The chemical problem at this site was one of mixed character: acidic, basic and greasy side chains lay close together on helices and loops, and a binder had to cover them without burying a polar group that had no partner. The target was an HTH (helix-turn-helix) domain-containing protein from Sulfolobaceae, and the binder was a 120-residue nanobody. All structures and outcomes here came from model predictions, so experiments might show something different.

Target sequence: MDMELTPRLQDIIEILKVKGEVNVQDLALQLKVSPKTAKGYVRELERLGYASMDESGNIKLALDNSNQIEKNS

Starting nanobody: EVQLVESGGGLVQAGGSLRLSCAASGFLSSINIMTWYRQAPGKEREWVAAITSGGTTYYADSVKGRFTISRDNSKNTVYLQMNSLKPEDTAVYYCNVLLLPRGGRVYEYWGQGTQVTVSS

Folding the sequences together gives this model.
């Protein structure tokens, strides 16, 4: 059963699409939430496999840069 | 592979209306987001409106109240109804789809764009 993305998670995906990469602190400011809350949203996107966050708090979509199906050997 | 084909662009006078369509062909994951972007000459591409496969919509502030995004999931087609058009809306409008298949990874496809020109 496919899950509907919440409006908040959708907002984050669109921000990442536009900016390519955004720091979680800046994301929190843009969304007008605490950094803890922003991290929670990002962890949910990571759990779904749609985003990643590095050690410095920088977030990007888990985008396949080739636009190809992942069967390239 | 997904192909996106935009249509409905053209020349229109200020205050007028246009309806853009974007038909997606190929395999779409059940969770996907279809988005309209636009790019005016000499400006960065900007996000306009998005609609999820579940029907939730989002709009940039500059178009709220004037533009309406909708989709027909049976046809994998997204529409942008543009009312009260202004010269500032002049741009090439691009359709975009993000595929969010189970198991992760995000795939993105772009259409070739359709020109919208709003004259005063």
């Amino acid at each position: 059963m496919d899950m509907e993305l919440t409006p908040r998670l959708q907002d984050i995906i669109e921000i990442l699409k536009v900016k390519g990469e955004v720091n979680v602190q800046d994301l929190a400011l843009q969304l007008k939430v605490s950094p803890k809350t922003a991290k929670g949203y990002v962890r949910e996107l990571e759990r779904l496999g749609y985003a990643s966050m590095d050690e410095s708090g920088n977030i990007k979509l888990a985008l396949d840069n080739s636009n190809q199906i992942e069967k390239n050997s | 592979e997904v192909q996106l084909v935009e249509s409905g662009g053209g020349l229109v006078q200020a205050g007028g209306s246009l309806r853009l369509s974007c038909a997606a062909s190929g395999f779409l994951s059940s969770i996907n987001i279809m988005t309209w972007y636009r790019q005016a000459p000499g400006k960065e591409r900007e996000w306009v409106a998005a609609i999820t496969s579940g029907g939730t919509t989002y709009y940039a502030d500059s178009v709220k109240g004037r533009f309406t995004i909708s989709r027909d999931n049976s046809k994998n087609t997204v529409y942008l109804q543009m009312n009260s058009l202004k010269p500032e809306d002049t741009a090439v409008y691009y359709c975009n789809v993000l595929l969010l298949p189970r198991g992760g990874r995000v795939y993105e496809y772009w259409g070739q764009g359709t020109q919208v020109t709003v004259s005063s």

Residues are numbered sequentially along each chain, without an antibody numbering scheme. At the start, the nanobody's CDR1, CDR2 and framework faced the target helix running through Q10, D11, I13, E14 and K17, while CDR3 reached target Y50 and the loop from A62 to D64. Each candidate was built on, and compared with, the best design so far, called the parent sequence.

I33T, in CDR1, was predicted to be strongly helpful. The isoleucine had rested against target I13, whereas the threonine hydrogen-bonded to target Q10. Threonine keeps the branched shape but adds a hydroxyl, which probably suited this partly polar helix face better. The candidate became the parent sequence.

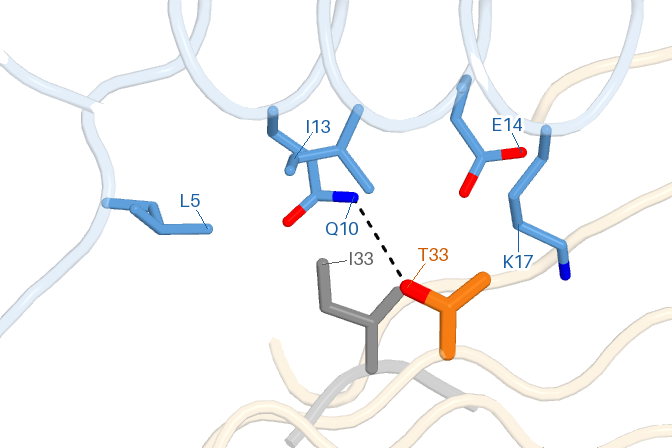
I33T near target Q10, I13, E14 and K17, with the old side chain in gray, the new one in orange and target residues in blue. In every panel, a dashed line is a polar contact in that particular model; the discussion ignores those that don't recur across predictions.

Y58H + L100I was expected to be a much weaker binder. In CDR2, Y58 had hydrogen-bonded to target D11 and lain against D11 and E14. In CDR3, L100 had touched target I13 and Y50, with its backbone hydrogen-bonded to Y50. The candidate had no reliable binding position, so neither change could be singled out, although a shorter histidine might struggle to reach D11.

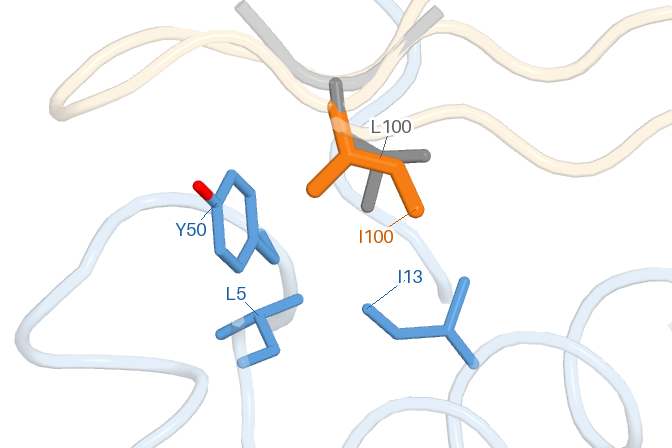
L100I beside target L5, I13 and Y50.

T33I + R105K was predicted to be harmful. Restoring isoleucine removed the hydrogen bond to target Q10 and left only glancing contacts with the helix. In CDR3, K105 kept the arginine's backbone hydrogen bond to target G49 and also touched D64, while binder R102 lost contact with target M3. Undoing the earlier gain at position 33 was the likeliest cause, though the lysine may have contributed.

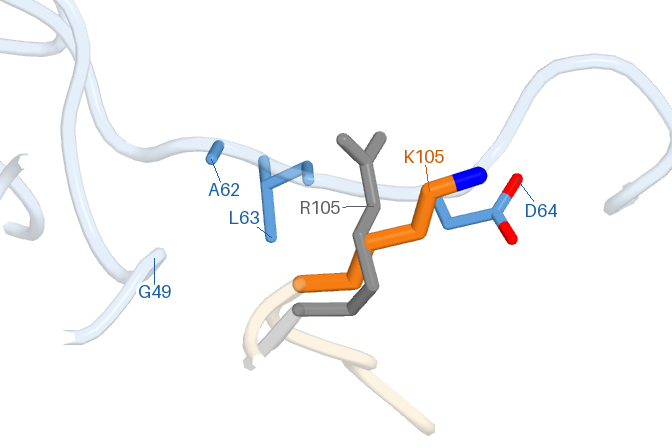
R105K with target G49, A62, L63 and D64.

Y58R + L100F was predicted to be very harmful. It replaced the tyrosine over target D11 and E14 and enlarged the side chain against I13 and Y50, and no trustworthy complex emerged. Arginine looks attractive beside acidic residues, but it lacks tyrosine's rigid ring and hydroxyl.

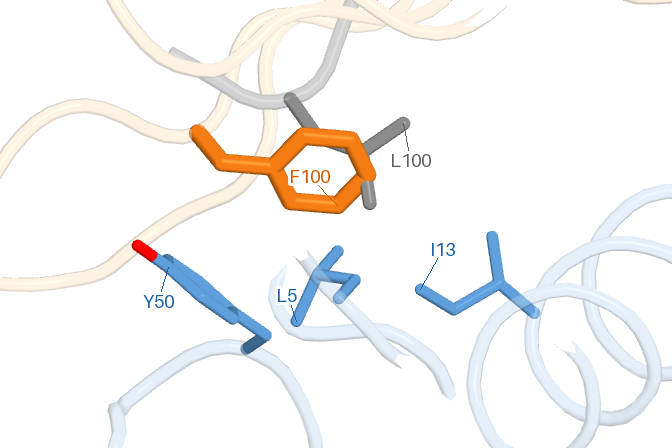
L100F next to target L5, I13 and Y50.

L100F + R105K was expected to be a weaker binder. F100 kept the leucine's contacts with target I13 and Y50, including the backbone hydrogen bond, but K105 lost its backbone bond to target G49 and merely brushed the nearby loops. Because phenylalanine could be accommodated here, Y58R looked the likelier cause of the previous candidate's collapse.

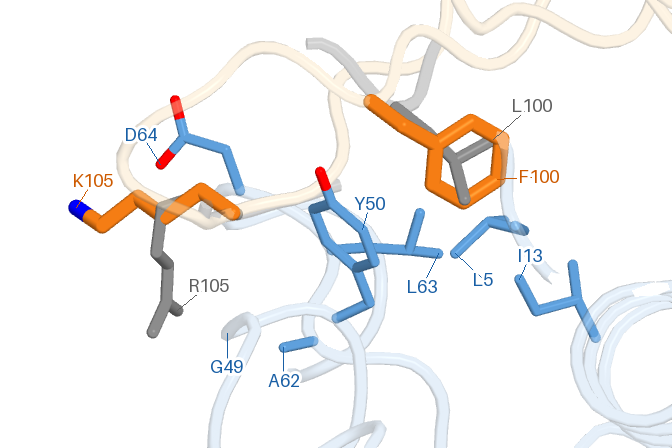
L100F and R105K among target I13, G49, Y50 and D64.

For T35R + E108L, the predicted effect was severely harmful. T35 in CDR1 had hydrogen-bonded to target K17, while E108 in CDR3 had only grazed target L63 and Q68. The new complex could not be placed with confidence. A long, positive arginine beside K17 could have brought both crowding and repulsion, but it was not tested alone.

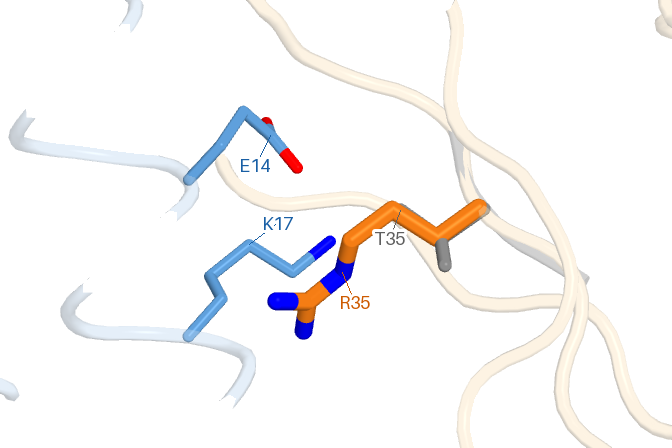
T35R near target E14 and K17, with the variant laid onto the earlier design's pose.

T35E + Y107H was also expected to bind far more weakly. It altered the partner of target K17 and the CDR3 tyrosine resting on target D64, leaving no dependable arrangement. Glutamate might have paired with K17, but target E14 was nearby too. With arginine and glutamate both faring poorly, position 35 may have needed a small, neutral residue, although each came with a second change.

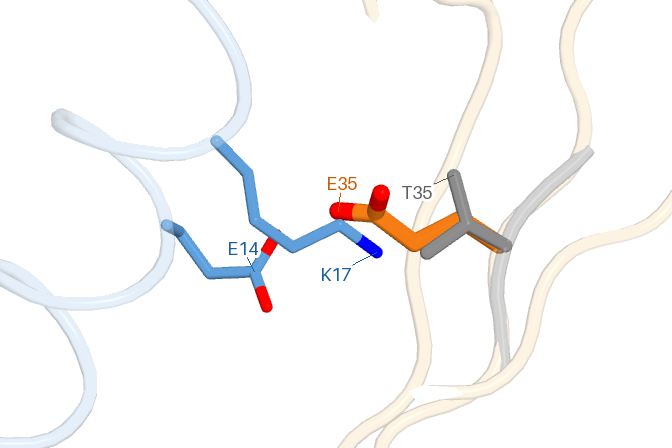
T35E near target E14 and K17, with the variant overlaid on the earlier design's pose.

Y58K, on its own, was predicted to be highly harmful. With the tyrosine gone from target D11 and E14, the nanobody had no convincing docking position. This isolated position 58 and suggested that a flexible positive charge could not substitute for a flat ring carrying a well-placed hydroxyl.

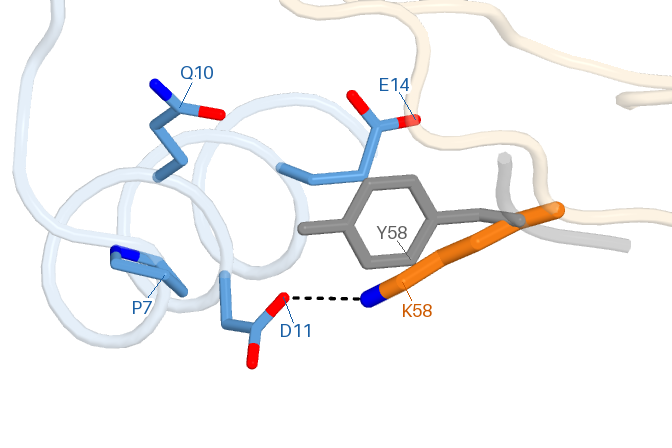
Y58K facing target P7, Q10, D11 and E14.

I31F + Y58R gave a candidate expected to be a far weaker binder. I31 in CDR1 had leaned on target L5, and Y58 on D11 and E14, but the new placement was too uncertain to interpret. Losing Y58 could have accounted for this by itself, so little was learned about phenylalanine at 31.

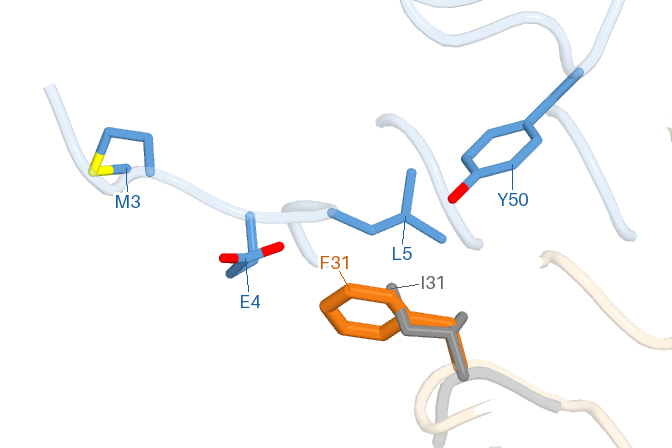
I31F beside target M3, E4, L5 and Y50.

Y107R was predicted to be harmful. The tyrosine had lain against target D64, but the arginine found no stable partner, and the nanobody shifted. Binder V106 lost its backbone hydrogen bond and packing with target A62, and binder R102 came away from target M3. An opposite charge nearby evidently did not guarantee a salt bridge.

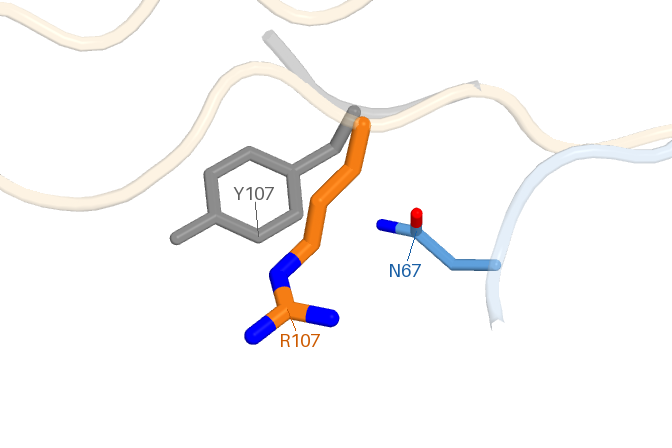
Y107R near target N67, with the old binder laid onto the new pose.

T52S + V106L was predicted to be strongly harmful. T52 in CDR2 had touched target Q10. V106 in CDR3 had nestled against target Y50, A62 and L63 while pairing its backbone with A62 and D64. No credible binding mode remained. Leucine may have crowded that pairing, or serine may have given too little contact with Q10.

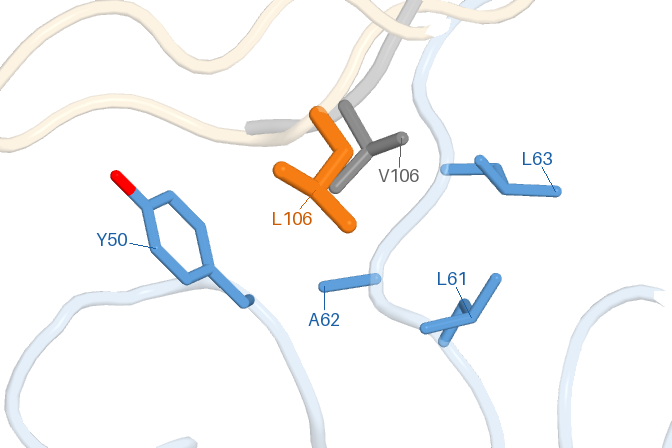
V106L among target Y50, L61, A62 and L63.

A50S + Y107R was expected to be a stronger binder. In CDR2, A50 had hardly reached target E14, whereas S50 hydrogen-bonded to it. R107 now lay against target D64 and formed a salt bridge with it. Binder I31 gained contact with target E4, while binder T35 lost its hydrogen bond to target K17, L98 its packing on K17, and R102 its contact with M3.

Since Y107R alone had been predicted to hurt the same parent sequence, the serine made the difference, perhaps by steadying a position from which the arginine could reach D64. A50S was never tried by itself. Both changes were carried forward.

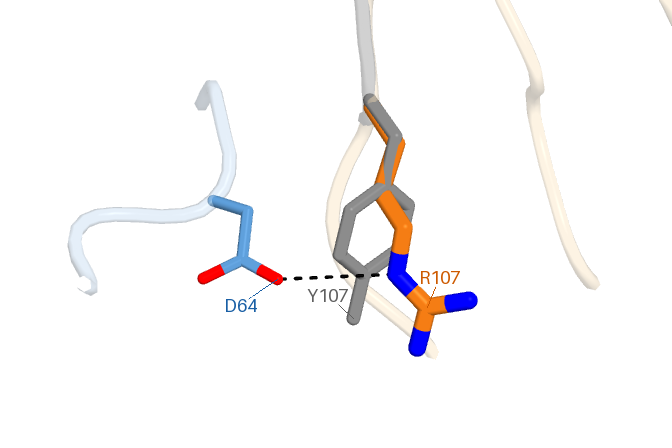
Y107R next to target D64.

G103W + V106G, both in CDR3, was predicted to be helpful. G103 had made no lasting contact, but W103 packed against target L48 and hydrogen-bonded to the backbone of target R47, as an indole, with its broad ring and NH, is equipped to do. G106 gave up the valine's side-chain packing yet kept the backbone bonds to target A62 and D64.

Around them, binder G104 gained a backbone bond to target L48 and binder R105 settled on target L63 and D64, while binder L98 left target L61 and L100 lost its backbone bond to target Y50. The loop appeared to have reseated, and neither change could take sole credit. This became the parent sequence.

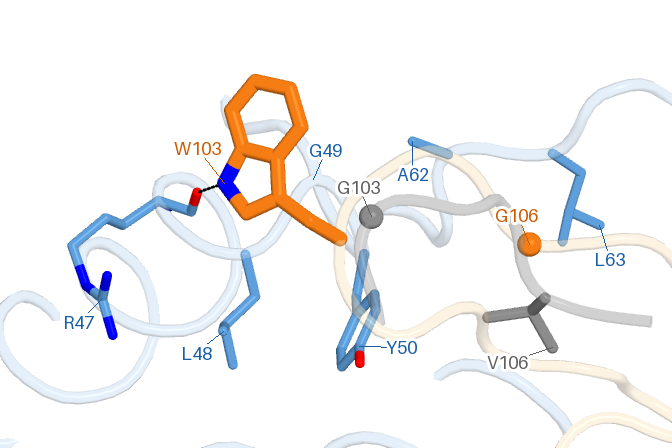
V106G and G103W with target R47, L48, Y50, A62 and L63.

Y58R + G104D was expected to be a much weaker binder. It disturbed both the contact with target D11 and E14 and the glycine whose backbone bonded to target L48, and the complex was no longer well defined. Aspartate might have restricted the CDR3 turn, but losing Y58 was again a sufficient explanation.

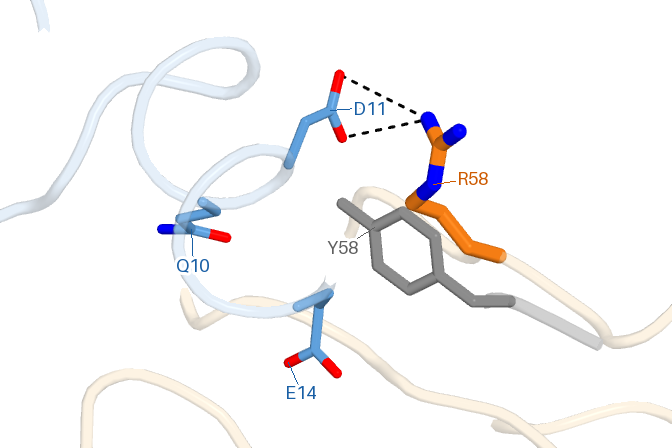
Y58R facing target Q10, D11 and E14.

The prediction for G106F + E108Y was very harmful as well. G106 had paired with the backbone of target A62 and D64, and E108 by now formed a salt bridge with target K17 and touched L63. The candidate could not be docked reliably. Bulk at 106 and the lost charge at 108 were both plausible causes.

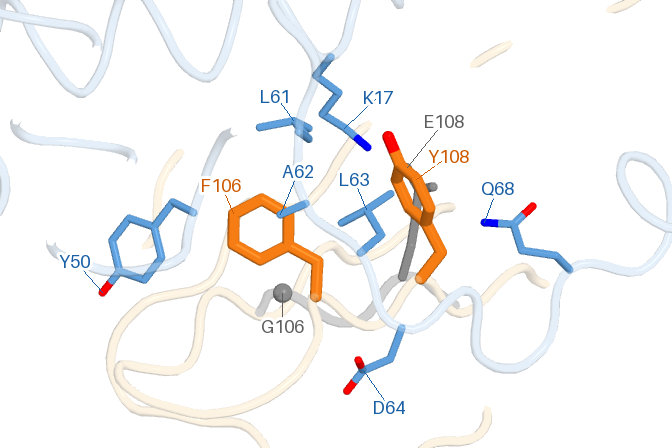
E108Y and G106F near target K17, Y50, A62, L63 and D64, with the variant laid onto the earlier design's pose.

L98V + R107N, both in CDR3, was predicted to be markedly harmful. V98 still touched target K17 and added L63, but N107 only skimmed target L63 and D64, giving up the salt bridge. Binder R105 also lost contact with target L63. New contacts from binder T33 to target K17 and from the E108 backbone to target D64 did not compensate. The missing charge pair was the likeliest explanation, though the two changes were not separated.

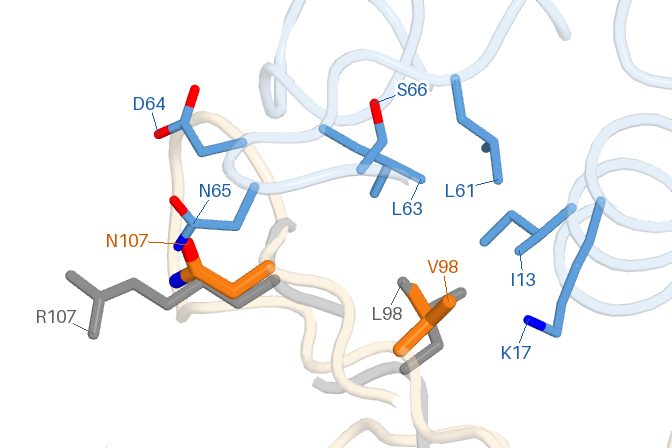
L98V and R107N with target K17, L61, L63 and D64.

The best design overall carried I33T + A50S + G103W + V106G + Y107R. It had a confidently modelled interface and was expected to be a much stronger binder than the start.

Final nanobody: EVQLVESGGGLVQAGGSLRLSCAASGFLSSINTMTWYRQAPGKEREWVASITSGGTTYYADSVKGRFTISRDNSKNTVYLQMNSLKPEDTAVYYCNVLLLPRWGRGREYWGQGTQVTVSS

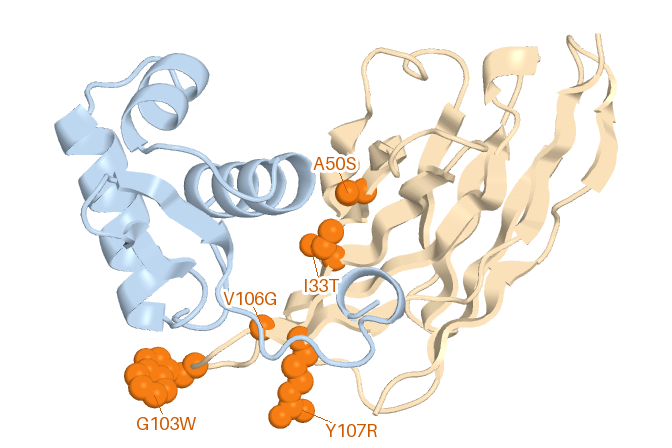
The whole final complex, with the target in pale blue, the binder in pale orange and the side chains that differ from the start as orange spheres.

Along the target helix, the predictions favored neutral hydrogen-bonding side chains: binder Y58 over D11 and E14, with S50 and W47 also bonding to E14. Threonine was preferred to isoleucine at binder position 33, although its bond to Q10 was not evident in the final model. Target K17 was met by binder T35, N96, L98 and the acidic E108. Nonpolar binder residues covered the greasy patches, with I31 on target M3 and L5, L100 on Y50 and W103 on L48.

At the target's A62 to D64 loop, the predictions favored close backbone pairing through a small binder residue 106, flanked by R105 and R107 forming salt bridges with D64, with R107 paying off only in the company of S50. They argued most clearly against replacing Y58. More tentatively, since these changes came in pairs, they disfavored charge at 35, lysine at 105, anything larger than valine at 106 and loss of the acid at 108.